A protein surface that mixes greasy side chains, charges and exposed backbone asks a binder to do several things at once: cover the nonpolar patches, replace the hydrogen bonds that water supplied, and keep like charges apart. Here that surface belongs to dUMP phosphatase from Gammaproteobacteria, and the binder is a nanobody. All structures and changes in binding come from computation, not measurement.

Target sequence: MLKEWDWILFDADDTLFHFDAYAGLQRLFQQYDVVFSADDYQEYQSVNKPLWVEYQNGAITALQLQHQRFQGWADRLNVTPLDLNNGFLSAMAELCLPLTGAVNLLNSLKGNVKMGIITNGFTALQQIRLERTGFLDYFDLLVISEQVGHAKPHPAIFDHALEKMGNPSRERVMMVGDNPDSDILGGMRAGLATCWLNADNRPLPDGITPTWQVATLQELEEILIA

Starting nanobody: QVQLQESGGGLVQPGSSLRLSCAASGFNFDLSYMHWVRQAPGKGPEWVSSIDNSSIFKNYATSVKGRFSISRDNPSKTLYLQMNSLRPEDSAVYYCAREEAYEVKRSVSALDYRGQGTQVTVSS

Residues are numbered sequentially along each chain, without an antibody numbering scheme. In the nanobody's first binding loop, CDR1, Leu31 and Tyr33 meet the target around its Gln147 and Ala124. CDR2 sets Asn53, Ile56 and Phe57 against target helices, while CDR3 brings Tyr102 and Val104 to a strand containing target Leu142. Each variant is built from and compared with the reference, the best design so far.

Asn53→Ser, in CDR2, is predicted to weaken binding. Asparagine rests against target Thr123 and hydrogen-bonds to the backbone of target Ala124, whereas serine only grazes them. Serine is polar too, but probably too short to make the same bond.

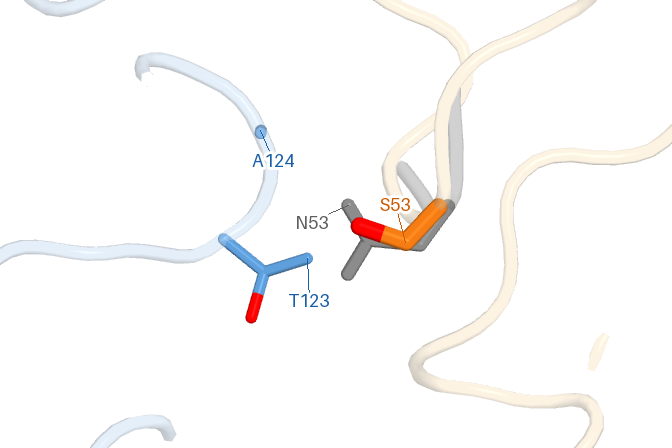
Asn53→Ser beside target Thr123 and Ala124, with the old side chain gray, the new one orange and target residues blue. Throughout, dashed lines are the polar contacts of just the one model drawn; the text goes by what most predictions agree on, which may be fewer bonds.

With Tyr33→Asp/Phe57→Met/Glu103→Ser, predicted binding weakens. The nanobody settles in a different orientation. Tyr33 lay against target Thr123, Ala124 and Gln127, but Asp33 forms a salt bridge with target Lys164. Phe57 covered target Ser90, Ala93, Ala124 and Ile128, but Met57 lands on target Asp140, Leu141 and Leu142. Position 103 has no lasting contact either way. Losing both rings may leave too little to hold the original arrangement.

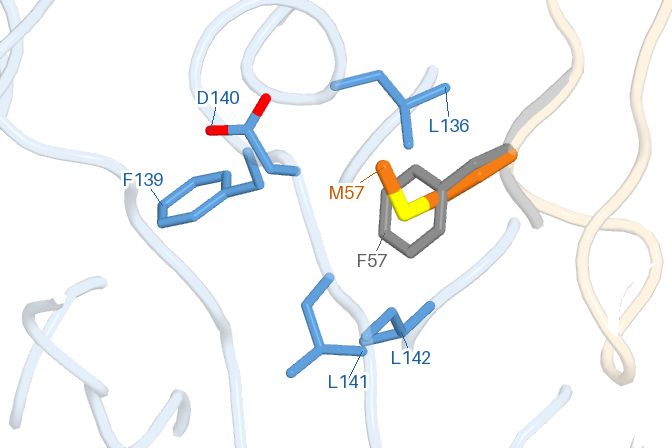
Phe57→Met near target Asp140, Leu141 and Leu142, with the old binder laid onto the new pose.

Leu31→Gly/Tyr102→Met/Arg106→Asn is expected to weaken binding greatly. In the reference, Leu31 leans on target Glu146 and Gln147, Tyr102 on target His160 and Lys164, and CDR3's Arg106 just brushes target Leu136. The variant cannot be placed reliably, so lost packing is only a plausible explanation.

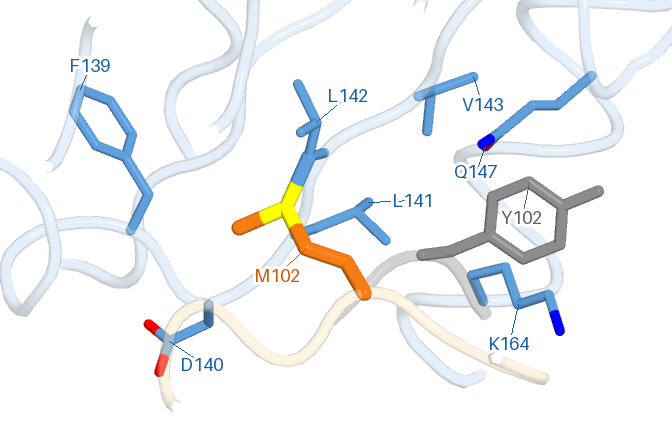
Tyr102→Met with target Leu142, Val143, Gln147 and Lys164.

For Tyr33→Trp/Phe57→Val, the prediction is much weaker binding. Both original rings touch target Ala124, and no dependable binding geometry emerges once they change. Tryptophan may crowd this patch, or valine may leave it uncovered, but the pair does not separate those possibilities.

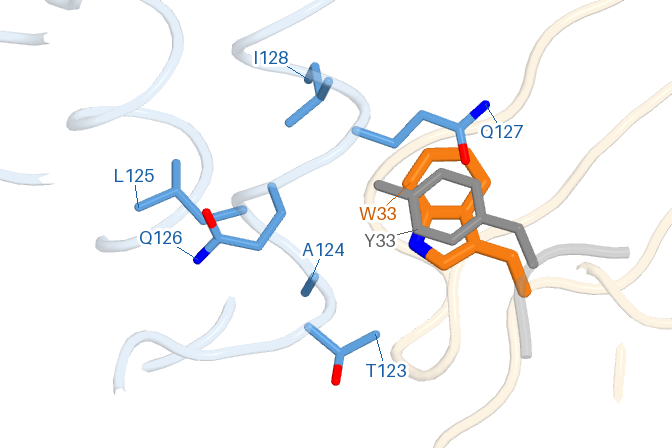
Tyr33→Trp beside the target stretch from Thr123 to Ile128.

Phe57→Arg/Glu99→Phe/Tyr102→Asn sharply weakens predicted binding. Arginine brings a charge to a position that faced a largely nonpolar patch, phenylalanine replaces a CDR3 glutamate that skimmed target Gln127, and asparagine removes the ring beside target His160. Any of these could matter, since the new contacts are too uncertain to read.

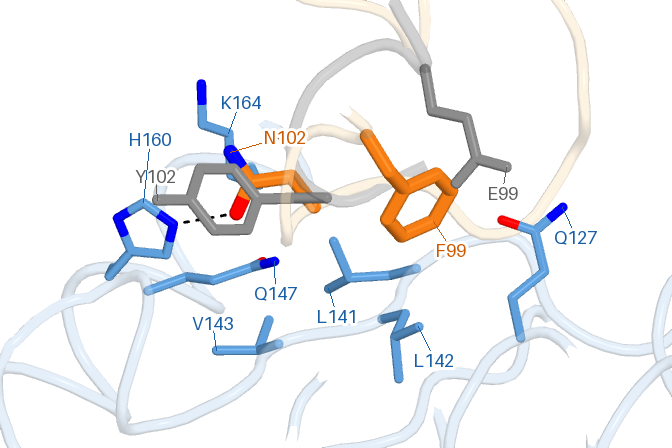
Tyr102→Asn and Glu99→Phe with target Gln127, Leu142, His160 and Lys164.

Glu99→Gln/Ala101→Glu/Glu103→Thr, all in CDR3, is predicted to strengthen binding. Gln99 turns a marginal contact with target Gln127 into a hydrogen bond, perhaps because an amide can donate as well as accept. Thr103 lightly touches target Gln127 and Leu142, where glutamate had no stable partner, and position 101 stays unengaged. The new bond may contribute, though it is not tested alone. All three mutations enter the reference.

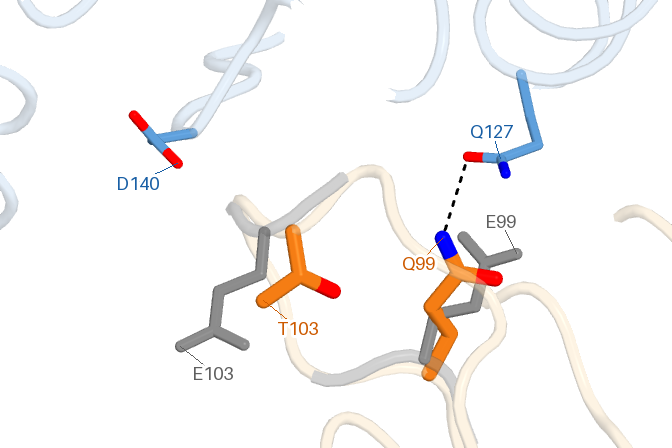
Glu99→Gln and Glu103→Thr with target Gln127 and Asp140.

Adding Ser54→Leu/Ala110→Asp strengthens computed binding. In CDR2, Ser54 scarcely reached target Asn86 and Ala124, while the larger, nonpolar leucine sits against that alanine. Position 110 makes no steady contact before or after, yet other CDR3 contacts shift. Lys105 takes over from Val104 in making a backbone hydrogen bond to target Gln127. Arg106 switches its salt bridge from target Glu131 to Asp140 and bonds to the backbone of target Phe139. Either the packing or this rearrangement could explain the gain, and both mutations are kept.

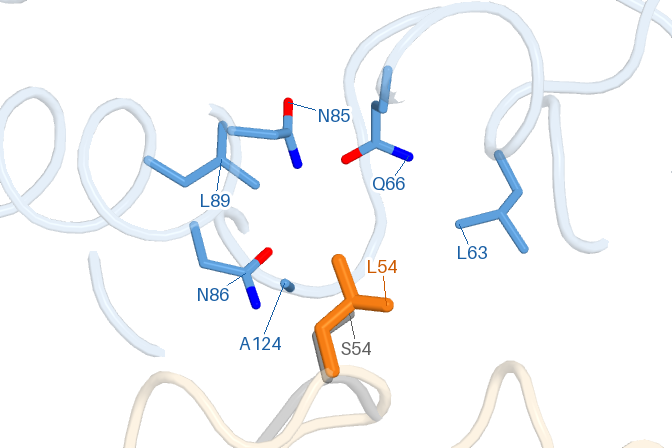
Ser54→Leu among target Asn86, Leu89 and Ala124.

Leu54→Gln/Glu101→Arg/Tyr102→Arg brings a large predicted weakening. By now Glu101 rests on target Gln147, and Tyr102 on target Val143, Val148 and Lys164. The variant has no trustworthy placement. Arginines near that lysine might be repelled, and glutamine is probably a poorer match than leucine for the methyl group of target Ala124.

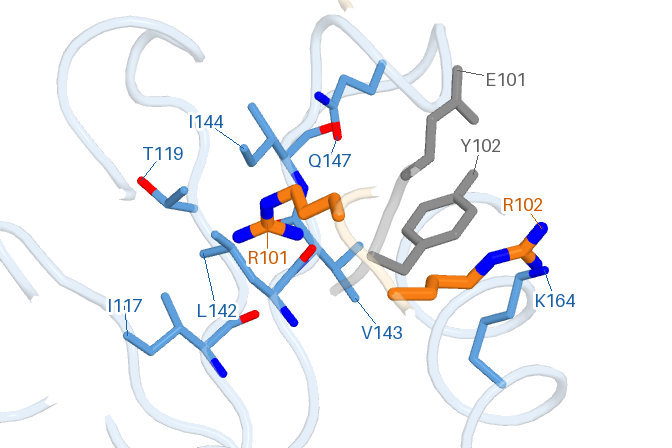
Tyr102→Arg and Glu101→Arg near target Val143, Gln147 and Lys164, with the variant laid onto the earlier design's pose.

Tyr33→Glu/Gln99→Ser leaves predicted binding about the same. Glu33 gives up tyrosine's packing and its hydrogen bond to target Ala124, and sits near the like charge of target Glu131. Ser99 loses the bond to target Gln127, and CDR3 sheds some packing on the target strand. The contacts do not explain why this costs so little. The reference keeps Tyr33 and Gln99.

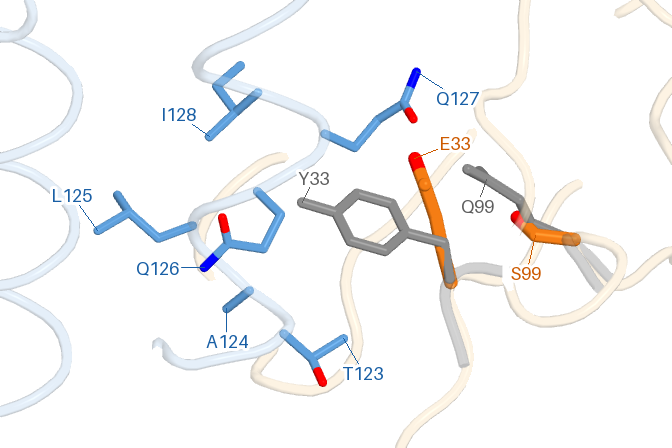
Tyr33→Glu and Gln99→Ser with target Thr123, Ala124 and Gln127.

Phe57→Val/Tyr102→Glu/Lys105→Asn is predicted to weaken binding. Of the target patch under phenylalanine, valine reaches only Ile128. Glu102 keeps the backbone pairing with target Leu142 and hydrogen-bonds to target His160, while Asn105 preserves the backbone bond to target Gln127. Nanobody Val104 slips off target Leu142. Reduced nonpolar contact seems a likely cost, one the added hydrogen bond may not repay.

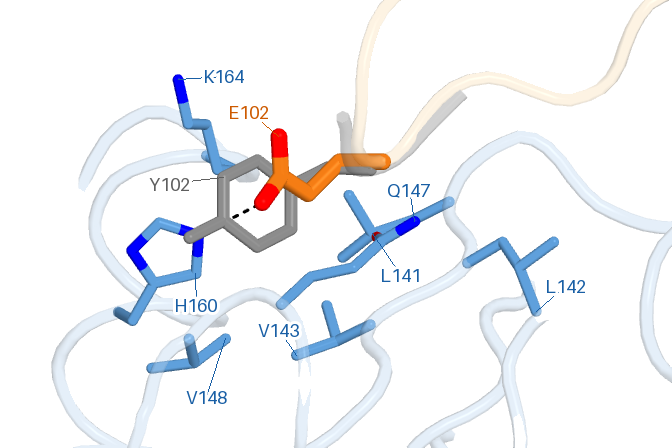
Tyr102→Glu with target Leu141, Leu142, His160 and Lys164.

With Tyr102→Gly alone, modelled binding becomes stronger. The ring's contacts with target Val143, Val148 and Lys164 disappear, but the backbone hydrogen bond to target Leu142 needs no side chain and survives. Neighbouring Glu101 now presses against target His160, hydrogen-bonds to it, and gains a backbone bond to target Lys164, although Leu54 leaves target Ala124. Glycine probably supplies the room or flexibility for Glu101 to settle in. This variant becomes the reference.

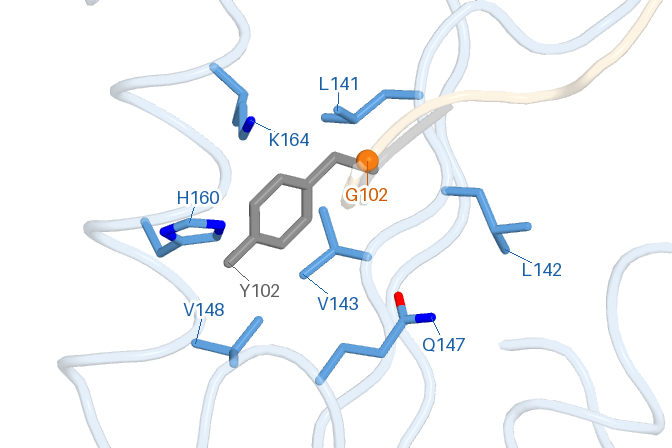
Tyr102→Gly with target Leu142, Val143, Val148, His160 and Lys164.

Phe57→Ile/Glu101→Asp weakens binding in the prediction. Like valine, isoleucine retains only target Ile128. Aspartate, one carbon shorter than glutamate, hydrogen-bonds to target Gln147 and keeps the backbone bond to target Lys164, but loses the salt bridge to that lysine and the contact with target His160. Tyr33 gains bonds to the target backbone, apparently too little to offset the shorter reach of the new side chains.

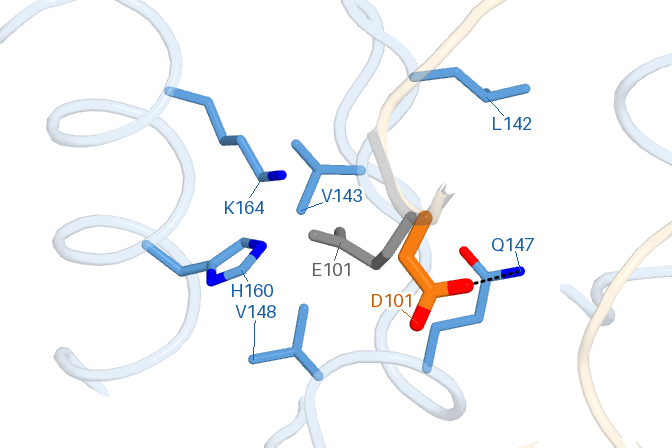
Glu101→Asp with target Gln147, His160 and Lys164.

Ser109→Asp, in CDR3, makes no appreciable difference to expected binding. Neither side chain holds a contact with the target, which fits the result, although Arg106 picks up a hydrogen bond to the backbone of target Leu136. The reference retains serine.

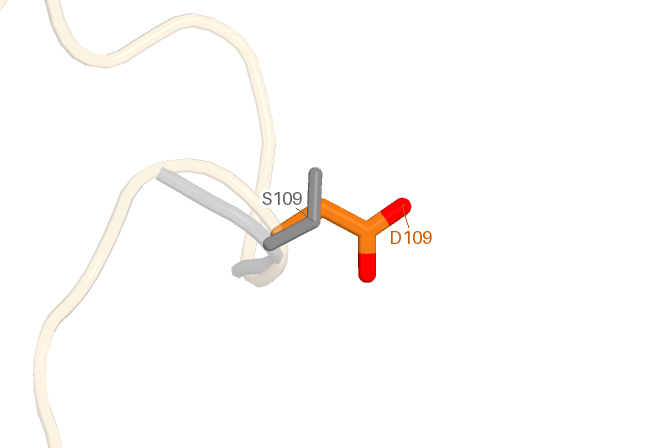
Ser109→Asp, with no target residue close enough to be drawn.

Ile56→Arg/Phe57→Tyr/Glu101→His is predicted to weaken binding severely. Ile56 lay across target Asn86, Leu89 and Ser90, whereas arginine engages only the asparagine, bonding to its backbone. Tyr57 hydrogen-bonds to target Ser90 and still meets Ile128, but no longer covers target Ala93 and Ala124. His101 loses target His160 and the salt bridge to Lys164. Nanobody Tyr33 and Asp52 also lose their packing against target Ala124 as Leu54 regains it. The new polar bonds appear to be poor compensation for the lost packing and charge pairing.

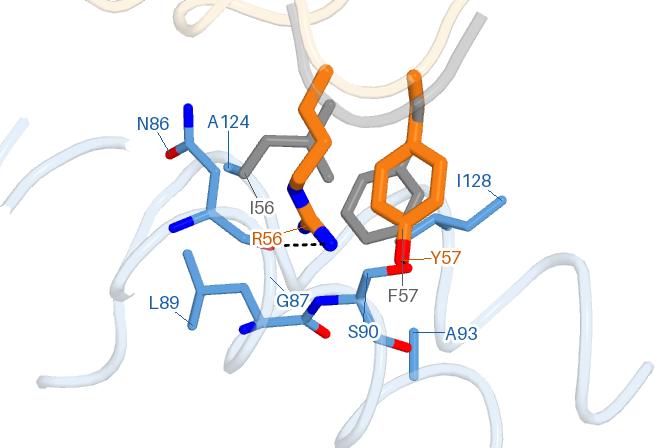
Phe57→Tyr and Ile56→Arg with target Asn86, Leu89, Ser90, Ala93, Ala124 and Ile128.

The best design overall carries Ser54→Leu/Glu99→Gln/Ala101→Glu/Tyr102→Gly/Glu103→Thr/Ala110→Asp. It is predicted to bind far more strongly than the starting nanobody, and its interface is modelled with confidence.

Final nanobody: QVQLQESGGGLVQPGSSLRLSCAASGFNFDLSYMHWVRQAPGKGPEWVSSIDNLSIFKNYATSVKGRFSISRDNPSKTLYLQMNSLRPEDSAVYYCARQEEGTVKRSVSDLDYRGQGTQVTVSS

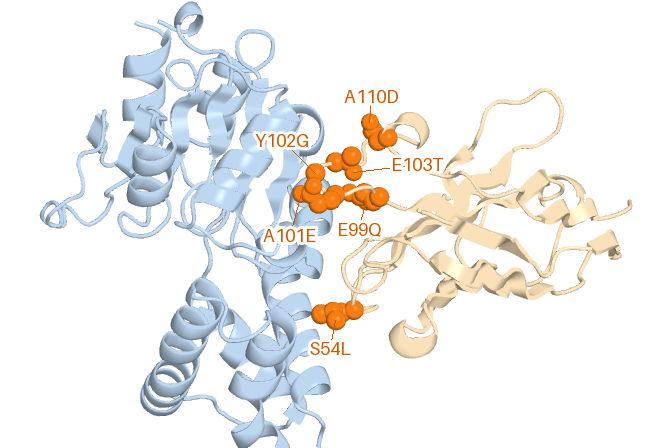
The whole final complex, with the target pale blue, the nanobody pale orange and side chains that differ from the start as orange spheres.

Against this target's helices, the predictions favor nonpolar coverage from CDR2: Ile56 by target Leu89, and Phe57 spanning target Ser90, Ala93, Ala124 and Ile128. Every variant that replaces Phe57 fares worse, though none changes it alone. Nearby, Asn53 is preferred to the shorter serine for reaching the target backbone. Leu31, Tyr33 and Gln99 also line the interface, but the latter two can be replaced together at little predicted cost.

Along the target strand, the favored arrangement is Gly102 pairing its backbone with target Leu142, next to a Glu101 long enough to reach target His160 and Lys164. Val104 covers target Leu130, Leu136 and Phe139, Lys105 offers its backbone to target Gln127, and Arg106 pairs with target Asp140. The predictions argue against combinations that shrink Phe57, make positions 56 and 57 more polar, shorten Glu101, or put positive charge near target Lys164.